# Fitting a nanobody to a TIGR03067 domain

How does a binder grip a surface where greasy side chains sit among loops of exposed, polar backbone? It must cover the first while finding hydrogen-bond partners for the second. Here that surface belongs to a bacterial TIGR03067 domain-containing protein.

Target: MMRGLIGGSLLPVLLAACSTTREVFPPLAGHWLPQSAVLGGQDFPVSNFDGAALNLTTESYEFAGDWGTYVLLDWDGSGGMDIHGVHGPNAGRTIPAIYELDWDQLVICYQLGAGDRPEGFESPAGSQVLLVRYSRGL

Starting nanobody: QVQLQESGGGLVQAGGSLRLSCAASGSISSFFLLGWYRQAPGKQRELVAVILGGAINYADSVKGRFTISRDNAKNTVYLQMDSLRPEDTAVYYCNAASGFGGTDSYWGQGTQVTVSS

The predicted pose of the binder on its target:
């Protein structure tokens, strides 16, 4: 368009907007599809989740009608994560977890029992530790 | 606080059946994980059957023989054990975890199952 316009300088504004946009979008937010799961040292077929996805925003989670908030204890692509349930079977509970994000791959290890935050990405036999590997959907 | 009480254990011959019950003093619908674990003498405790957010899974060693279920109205979790083998001999524990009200994970006291050859 000949009124390209506004100061005739839309290109500089676009470049600034792209830069600003990149800084605002944290990589953890997304639609995450379970690829594998282990509970108590036993493989847990992800087909048993009936196609449910983990939906994360910058501050909230939702999985199969269970929803709430989360906080990252260390943000550098991996670290501690606290999951605070608001609605569903985890309502009123904080689940200690650890996570590792590699852009389109996410691993979360959840302490569903009374034990300490997991120290590694494993689910020991006889435990209530749930290890799930996700891929980014859409 | 929730208290869990197992019952239905006992002595049974191989090939027989038992049904374990786990009665809860509160609502079981508030727990994300409802499970049966077992521990044989000298062995590590193992997960046998679980209801996780409504999804059911079993250890490979019991798949096709054991069935977990629940009755939310009675606040009770069941383990139907069919085609029992001597290697199923263990103390069986009920577990409810990731529930309403904080960090709580609740275990029953256990019920002995003995399968004679």
């Amino acid at each position: 368009m000949m009124r390209g316009l506004i100061g005739g300088s839309l290109l500089p504004v676009l470049l600034a907007a792209c830069s600003t946009t990149r800084e605002v979008f944290p990589p953890l937010a997304g639609h995450w599809l379970p690829q594998s799961a282990v509970l108590g040292g036993q493989d847990f077929p992800v087909s048993n989740f009936d196609g449910a996805a983990l939906n994360l925003t910058t501050e909230s989670y939702e999985f199969a009608g269970d929803w709430g908030t989360y906080v990252l204890l260390d943000w550098d692509g991996s670290g501690g994560m606290d999951i605070h349930g608001v609605h569903g079977p985890n309502a009123g509970r904080t689940i200690p977890a650890i996570y590792e994000l590699d852009w389109d791959q996410l691993v979360i290890c959840y302490q569903l029992g009374a034990g300490d935050r997991p120290e590694g990405f494993e689910s020991p036999a006889g435990s209530q530790v749930l290890l799930v590997r996700y891929s980014r959907g859409l | 606080q929730v208290q869990l009480q197992e019952s239905g254990g006992g002595l049974v011959q191989a090939g027989g059946s038992l049904r374990l019950s786990c009665a809860a003093s509160g609502s079981i619908s508030s727990f994300f994980l409802l499970g049966w674990y077992r521990q044989a003498p000298g062995k590590q405790r193992e997960l046998v059957a679980v209801i996780l957010g409504g999804a059911i899974n079993y250890a490979d060693s019991v798949k096709g023989r054991f069935t977990i279920s629940r009755d939310n109205a009675k606040n009770t979790v069941y383990l139907q054990m069919d085609s029992l083998r001597p290697e199923d001999t263990a103390v069986y524990y009920c577990n409810a975890a990731s529930g309403f009200g904080g960090t709580d994970s609740y275990w029953g006291q256990g019920t002995q199952v003995t399968v004679s050859s």

All structures and binding effects below are inferred by computation, not observed. Numbering is sequential along each chain, not an antibody scheme, and residues are the binder's unless marked as the target's.

Initially, CDR1 and CDR2 cover target L39, F44 and L112, CDR3 lies near target N90, R93 and A114, and the framework meets target G126 to Q128. Each design modifies the incumbent, the best so far, and is compared with it.

## CDR3 and the neighbouring CDR2

Problem: What follows from I56L in CDR2 with S98Y and G101L in CDR3?

Solution: Predicted binding is much weaker. L56 keeps its backbone hydrogen bond to target N48, and L101 reaches target T94 and P96. But Y98 forfeits serine's bonds to target N90 and L112, and Y37 leaves target Q128, suggesting that added bulk shifts the fit.

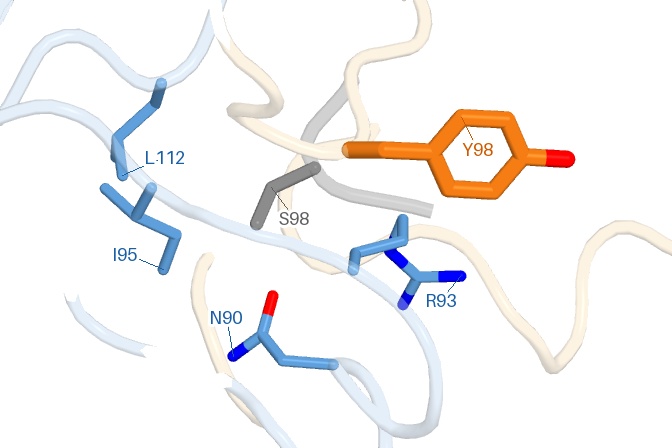
S98Y near target N90, R93 and L112, with the old side chain gray, the new one orange and the target blue. The close-ups each come from a single predicted structure, whose polar contacts are dashed; some don't hold up in repeat predictions, and the text doesn't count them.

Problem: How do F100Y and S105N in CDR3 fare?

Solution: The calculation strongly disfavors them. The ring at 100 moves from target A91 to T94. N105 hydrogen-bonds to target Q128, but L33 and Y37 lose that residue, so the new bond may come at a cost.

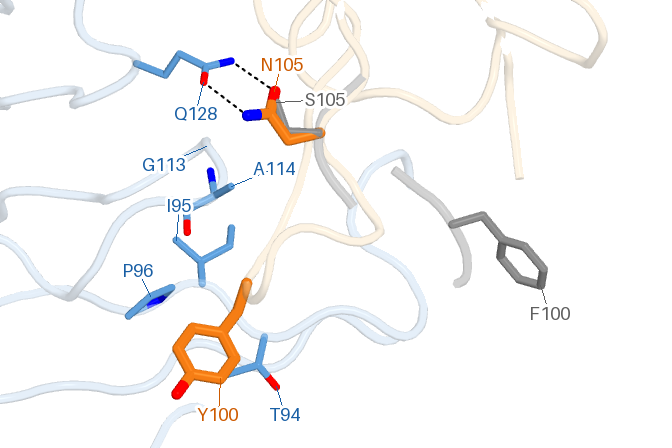
F100Y and S105N, overlaid on the new pose, near target T94, A114 and Q128.

Problem: What do G99F and G102I do in CDR3?

Solution: The design is predicted to bind far worse. Neither side chain gains a firm contact, and Y37 again loses target Q128. Glycine's flexibility may have been spent for nothing.

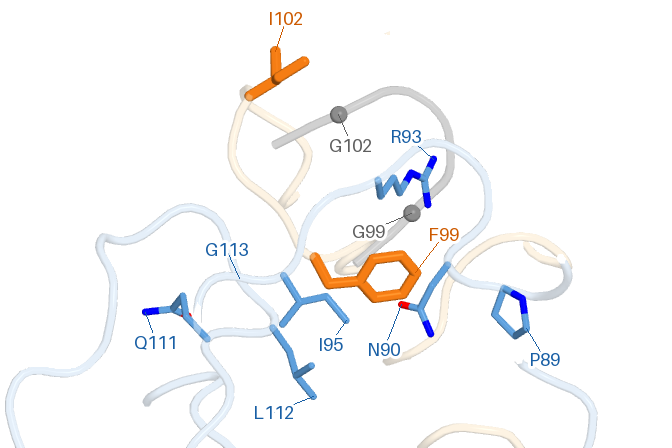
G99F and G102I, overlaid on the new pose, near target P89, N90 and R93.

Problem: What about A97I and S105D, also in CDR3?

Solution: Predicted affinity is higher, making this the incumbent. I97 rests against target L112, which alanine only grazed. D105 keeps serine's contact with target G113 and A114 and adds hydrogen bonds to the A114 backbone and Q128. N95 also bonds to target Q128, while Y37 stops doing so. Both substitutions plausibly help.

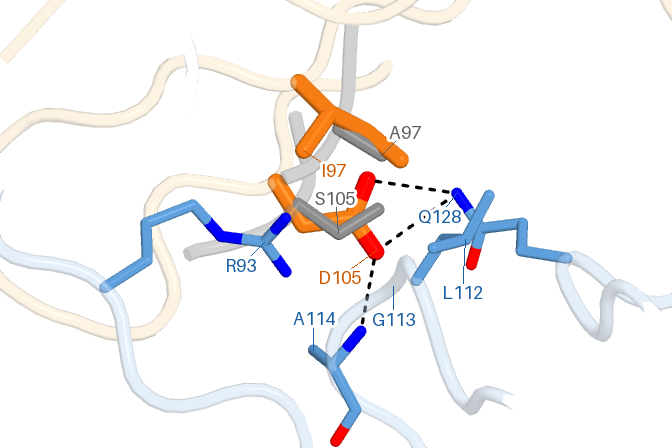
S105D and A97I beside target L112, A114 and Q128.

Problem: How do A59Y in CDR2 and G102Y in CDR3 compare?

Solution: Predicted binding is weaker. Y59 touches target Q42, as alanine already did, and Y102 finds no lasting partner. The contacts leave the decline unexplained.

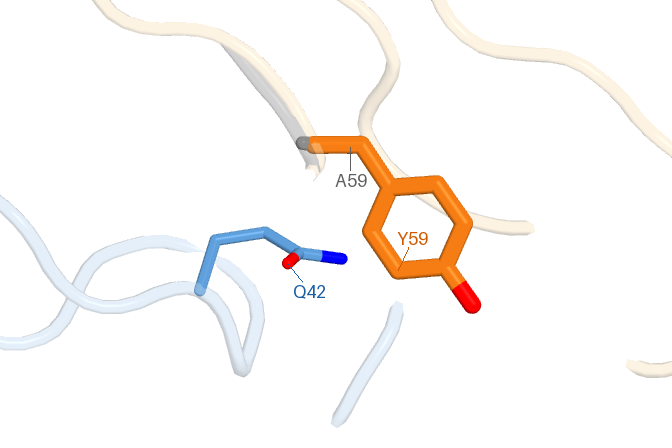
A59Y beside target Q42.

Problem: What happens with I56P in CDR2 plus I97L and G99I in CDR3?

Solution: The design is heavily disfavored by the calculation. No reliable pose emerges, so the new contacts are unknown. Proline and isoleucine could constrain the loops, and leucine could fit target L112 differently, but none can be singled out.

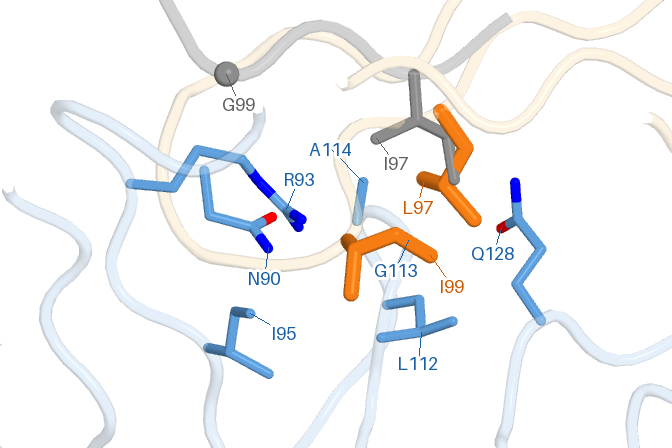
G99I and I97L, laid onto the earlier pose, near target N90, R93 and L112.

Problem: What does D105N alone do to CDR3?

Solution: Predicted affinity is far lower. Asparagine still bonds to target Q128 but loses the A114 backbone bond and the close fit against target G113 and A114. The side chains are similar in size, which suggests that the carboxylate matters, probably as an acceptor for backbone NH.

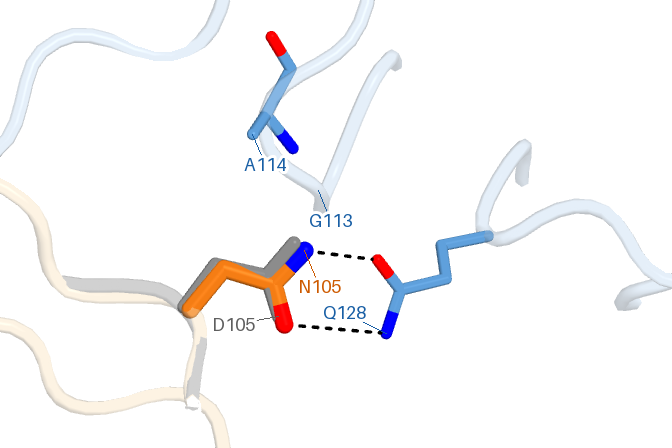
D105N beside target G113, A114 and Q128.

Problem: And S98Q with D105T in the same loop?

Solution: These are predicted to bind much worse. T105 keeps the bond to target A114 but loses target Q128 and the snug fit, while Q98, like serine, only brushes target R93. One bond at 105 may be insufficient.

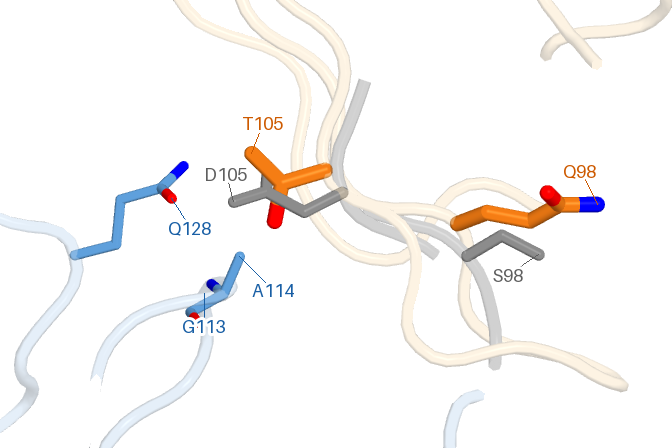
D105T and S98Q, with target G113, A114 and Q128.

Problem: What is the effect of G102D in CDR3?

Solution: The calculation favors it, and it becomes the incumbent. D102 has no stable target contact, yet D104 gains a salt bridge to target R93, and framework Q44 meets target A125. The benefit seems indirect, perhaps through loop shape or charge.

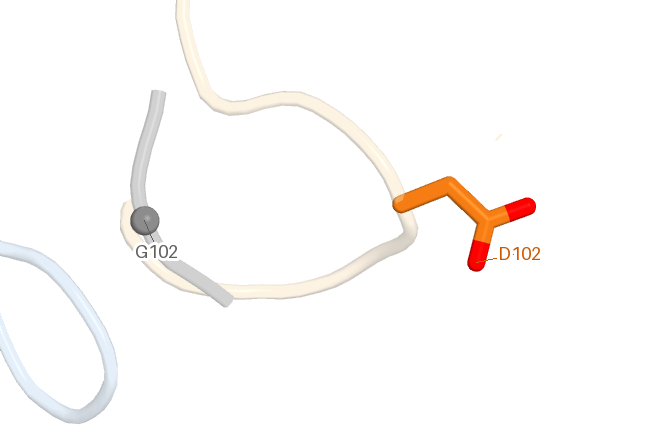
G102D, overlaid on the new pose, with no target residue close enough to draw.

Problem: What comes of A55G in CDR2 with F100G and D104G in CDR3?

Solution: Predicted binding is stronger, and all three carry forward. G55 loosens contact with target F44 and N48, and G104 gives up the salt bridge. However, G100 bonds backbone to backbone with target A91, where phenylalanine had no steady hold, and T103's backbone bonds to target R93. Flexibility may let the loop settle closer.

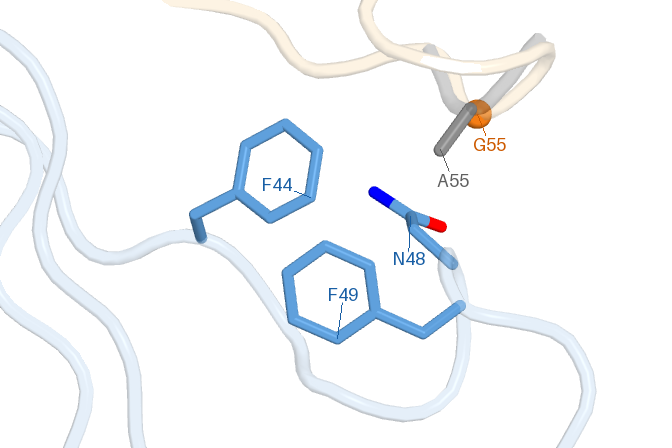
A55G beside target F44, N48 and F49.

Problem: Where do S98D and D105R in CDR3 lead?

Solution: Predicted affinity drops sharply. D98 stays peripheral. R105 bonds to the backbone of target L112 and G113, but abandons aspartate's bonds and brings positive charge near target R93. Repulsion may explain why the G100 and T103 backbone bonds also vanish.

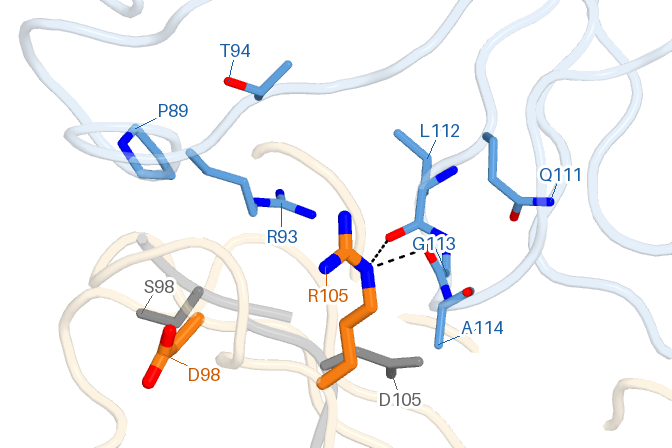
D105R and S98D near target R93, L112 and G113.

## CDR1 and the loops around it

Problem: How does L33F in CDR1 fare with S98A and D105E in CDR3?

Solution: The design is predicted to bind far worse. E105 keeps aspartate's contacts, A98 remains marginal, and F33 presses against target L39, L112 and Q128. Meanwhile F32 loses target N90, V50 loses target F44, and G99 loses its backbone bond to target P89. The longer side chains may displace their neighbours.

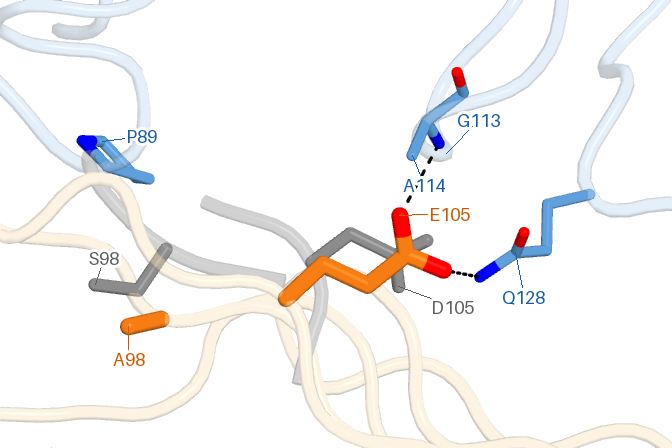
D105E and S98A near target P89, A114 and Q128.

Problem: What do S30T in CDR1 and L52W in CDR2 bring?

Solution: Predicted binding is much weaker. Position 30 still just skims target P89. W52 extends beyond target F44 to N48, F49 and L130, but V50 loses target F44, and the I56 and T103 backbone bonds break. Tryptophan may be too large here.

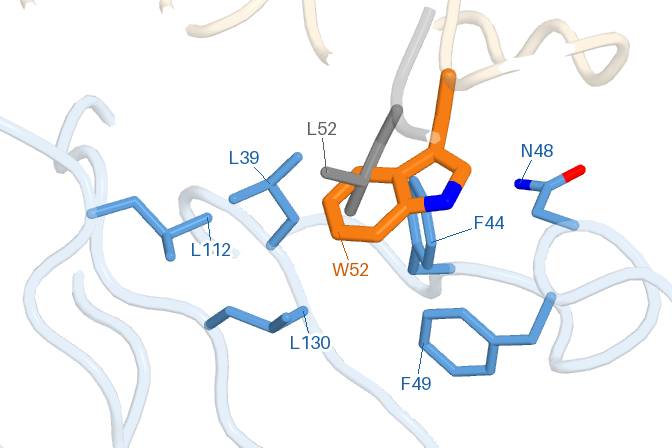
L52W among target F44, N48, F49 and L130.

Problem: What about S30Y, G55D and G99N, one in each CDR?

Solution: The calculation disfavors them. Y30 adds little, while N99 keeps glycine's backbone bond and nestles against target P89 to A91. D55 meets target N48 but approaches target D50, a likely repulsion, and the I56 and G100 backbone bonds disappear.

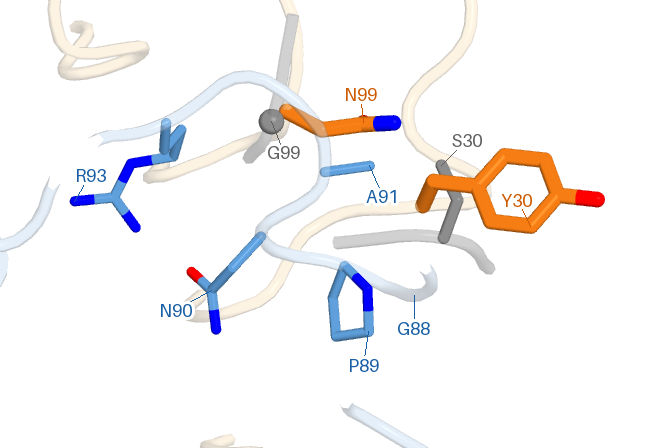
G99N and S30Y near target P89, N90 and A91.

Problem: How does F31T in CDR1 combine with G100R and G104T in CDR3?

Solution: Predicted affinity is lower. Position 31 remains at the fringe. T104 bonds to target R93, but T103 no longer does, and R100 loses glycine's bond to target A91. Trading two backbone bonds for one new bond appears costly.

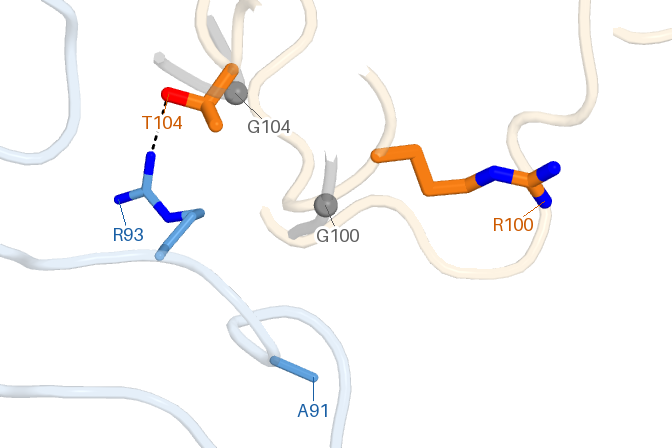
G104T and G100R beside target A91 and R93.

Problem: What follows from F32L and L33F in CDR1 with I97N in CDR3?

Solution: Predicted binding weakens greatly. F33 gains target L39, but L32 loses target N90 and L112, and polar N97 only grazes target L112. The G99 and G100 backbone bonds go too. Uncovering that leucine is a plausible cause.

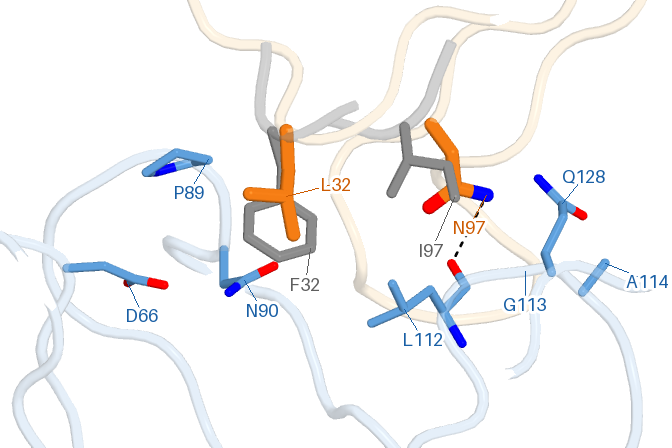
F32L and I97N near target P89, N90 and L112.

Problem: What results from S30L and L33F in CDR1 with I56H in CDR2?

Solution: Predicted binding is about the same, and the incumbent stays. L30 remains peripheral, and H56 keeps the backbone bond to target N48. F33 fits closer to target L39 and L112, perhaps offsetting the loss of V50's contact with target F44 and T103's backbone bond. L33F is thus tolerated in this company.

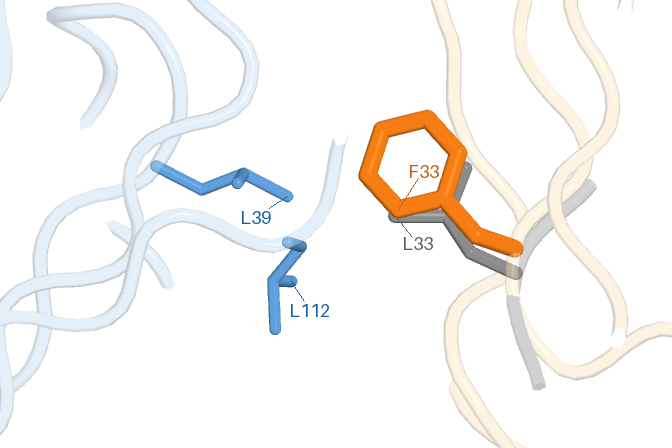
L33F beside target L39 and L112.

## The whole interface

The best design carries A55G, A97I, F100G, G102D, D104G and S105D. It is predicted to bind far better than the start, with a confidently modelled interface.

Final nanobody: QVQLQESGGGLVQAGGSLRLSCAASGSISSFFLLGWYRQAPGKQRELVAVILGGGINYADSVKGRFTISRDNAKNTVYLQMDSLRPEDTAVYYCNAISGGGDTGDYWGQGTQVTVSS

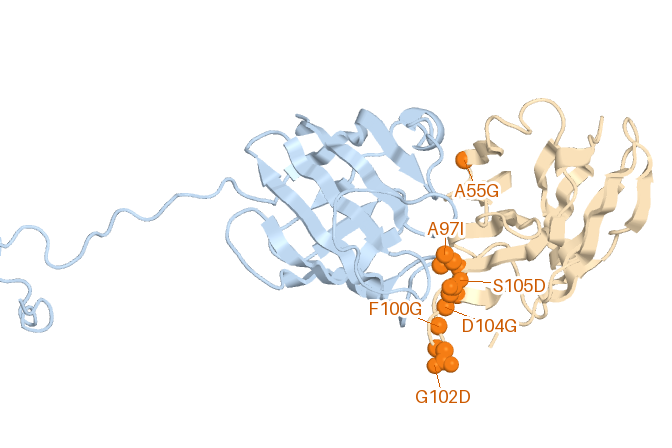
The final complex, target pale blue and binder pale orange, with changed side chains as orange spheres.

The predictions favor nonpolar cover for the target's greasy residues: F32 and I97 over target L112, and L47, V50 and L52 across target L39 and F44. They favor aspartate at 105, bridging target A114 and Q128. Asparagine is a poor replacement, and designs with threonine, arginine or glutamate also fell behind, though alongside other substitutions.

Along target P89 to R93, the calculation favors a glycine-rich CDR3 bonding through the backbone of G99, G100 and T103, with D102 apparently helping indirectly. The I56 backbone and N57 hold target N48 and D43, while Y37, R45, N95 and W107 hold target G126 to Q128.

The predictions suggest avoiding tryptophan at 52, bulk at 98 to 101, positive charge at 105 and negative charge at 55, although these all came in combinations. Above all, they tend to disfavor new contacts gained at the expense of existing backbone hydrogen bonds.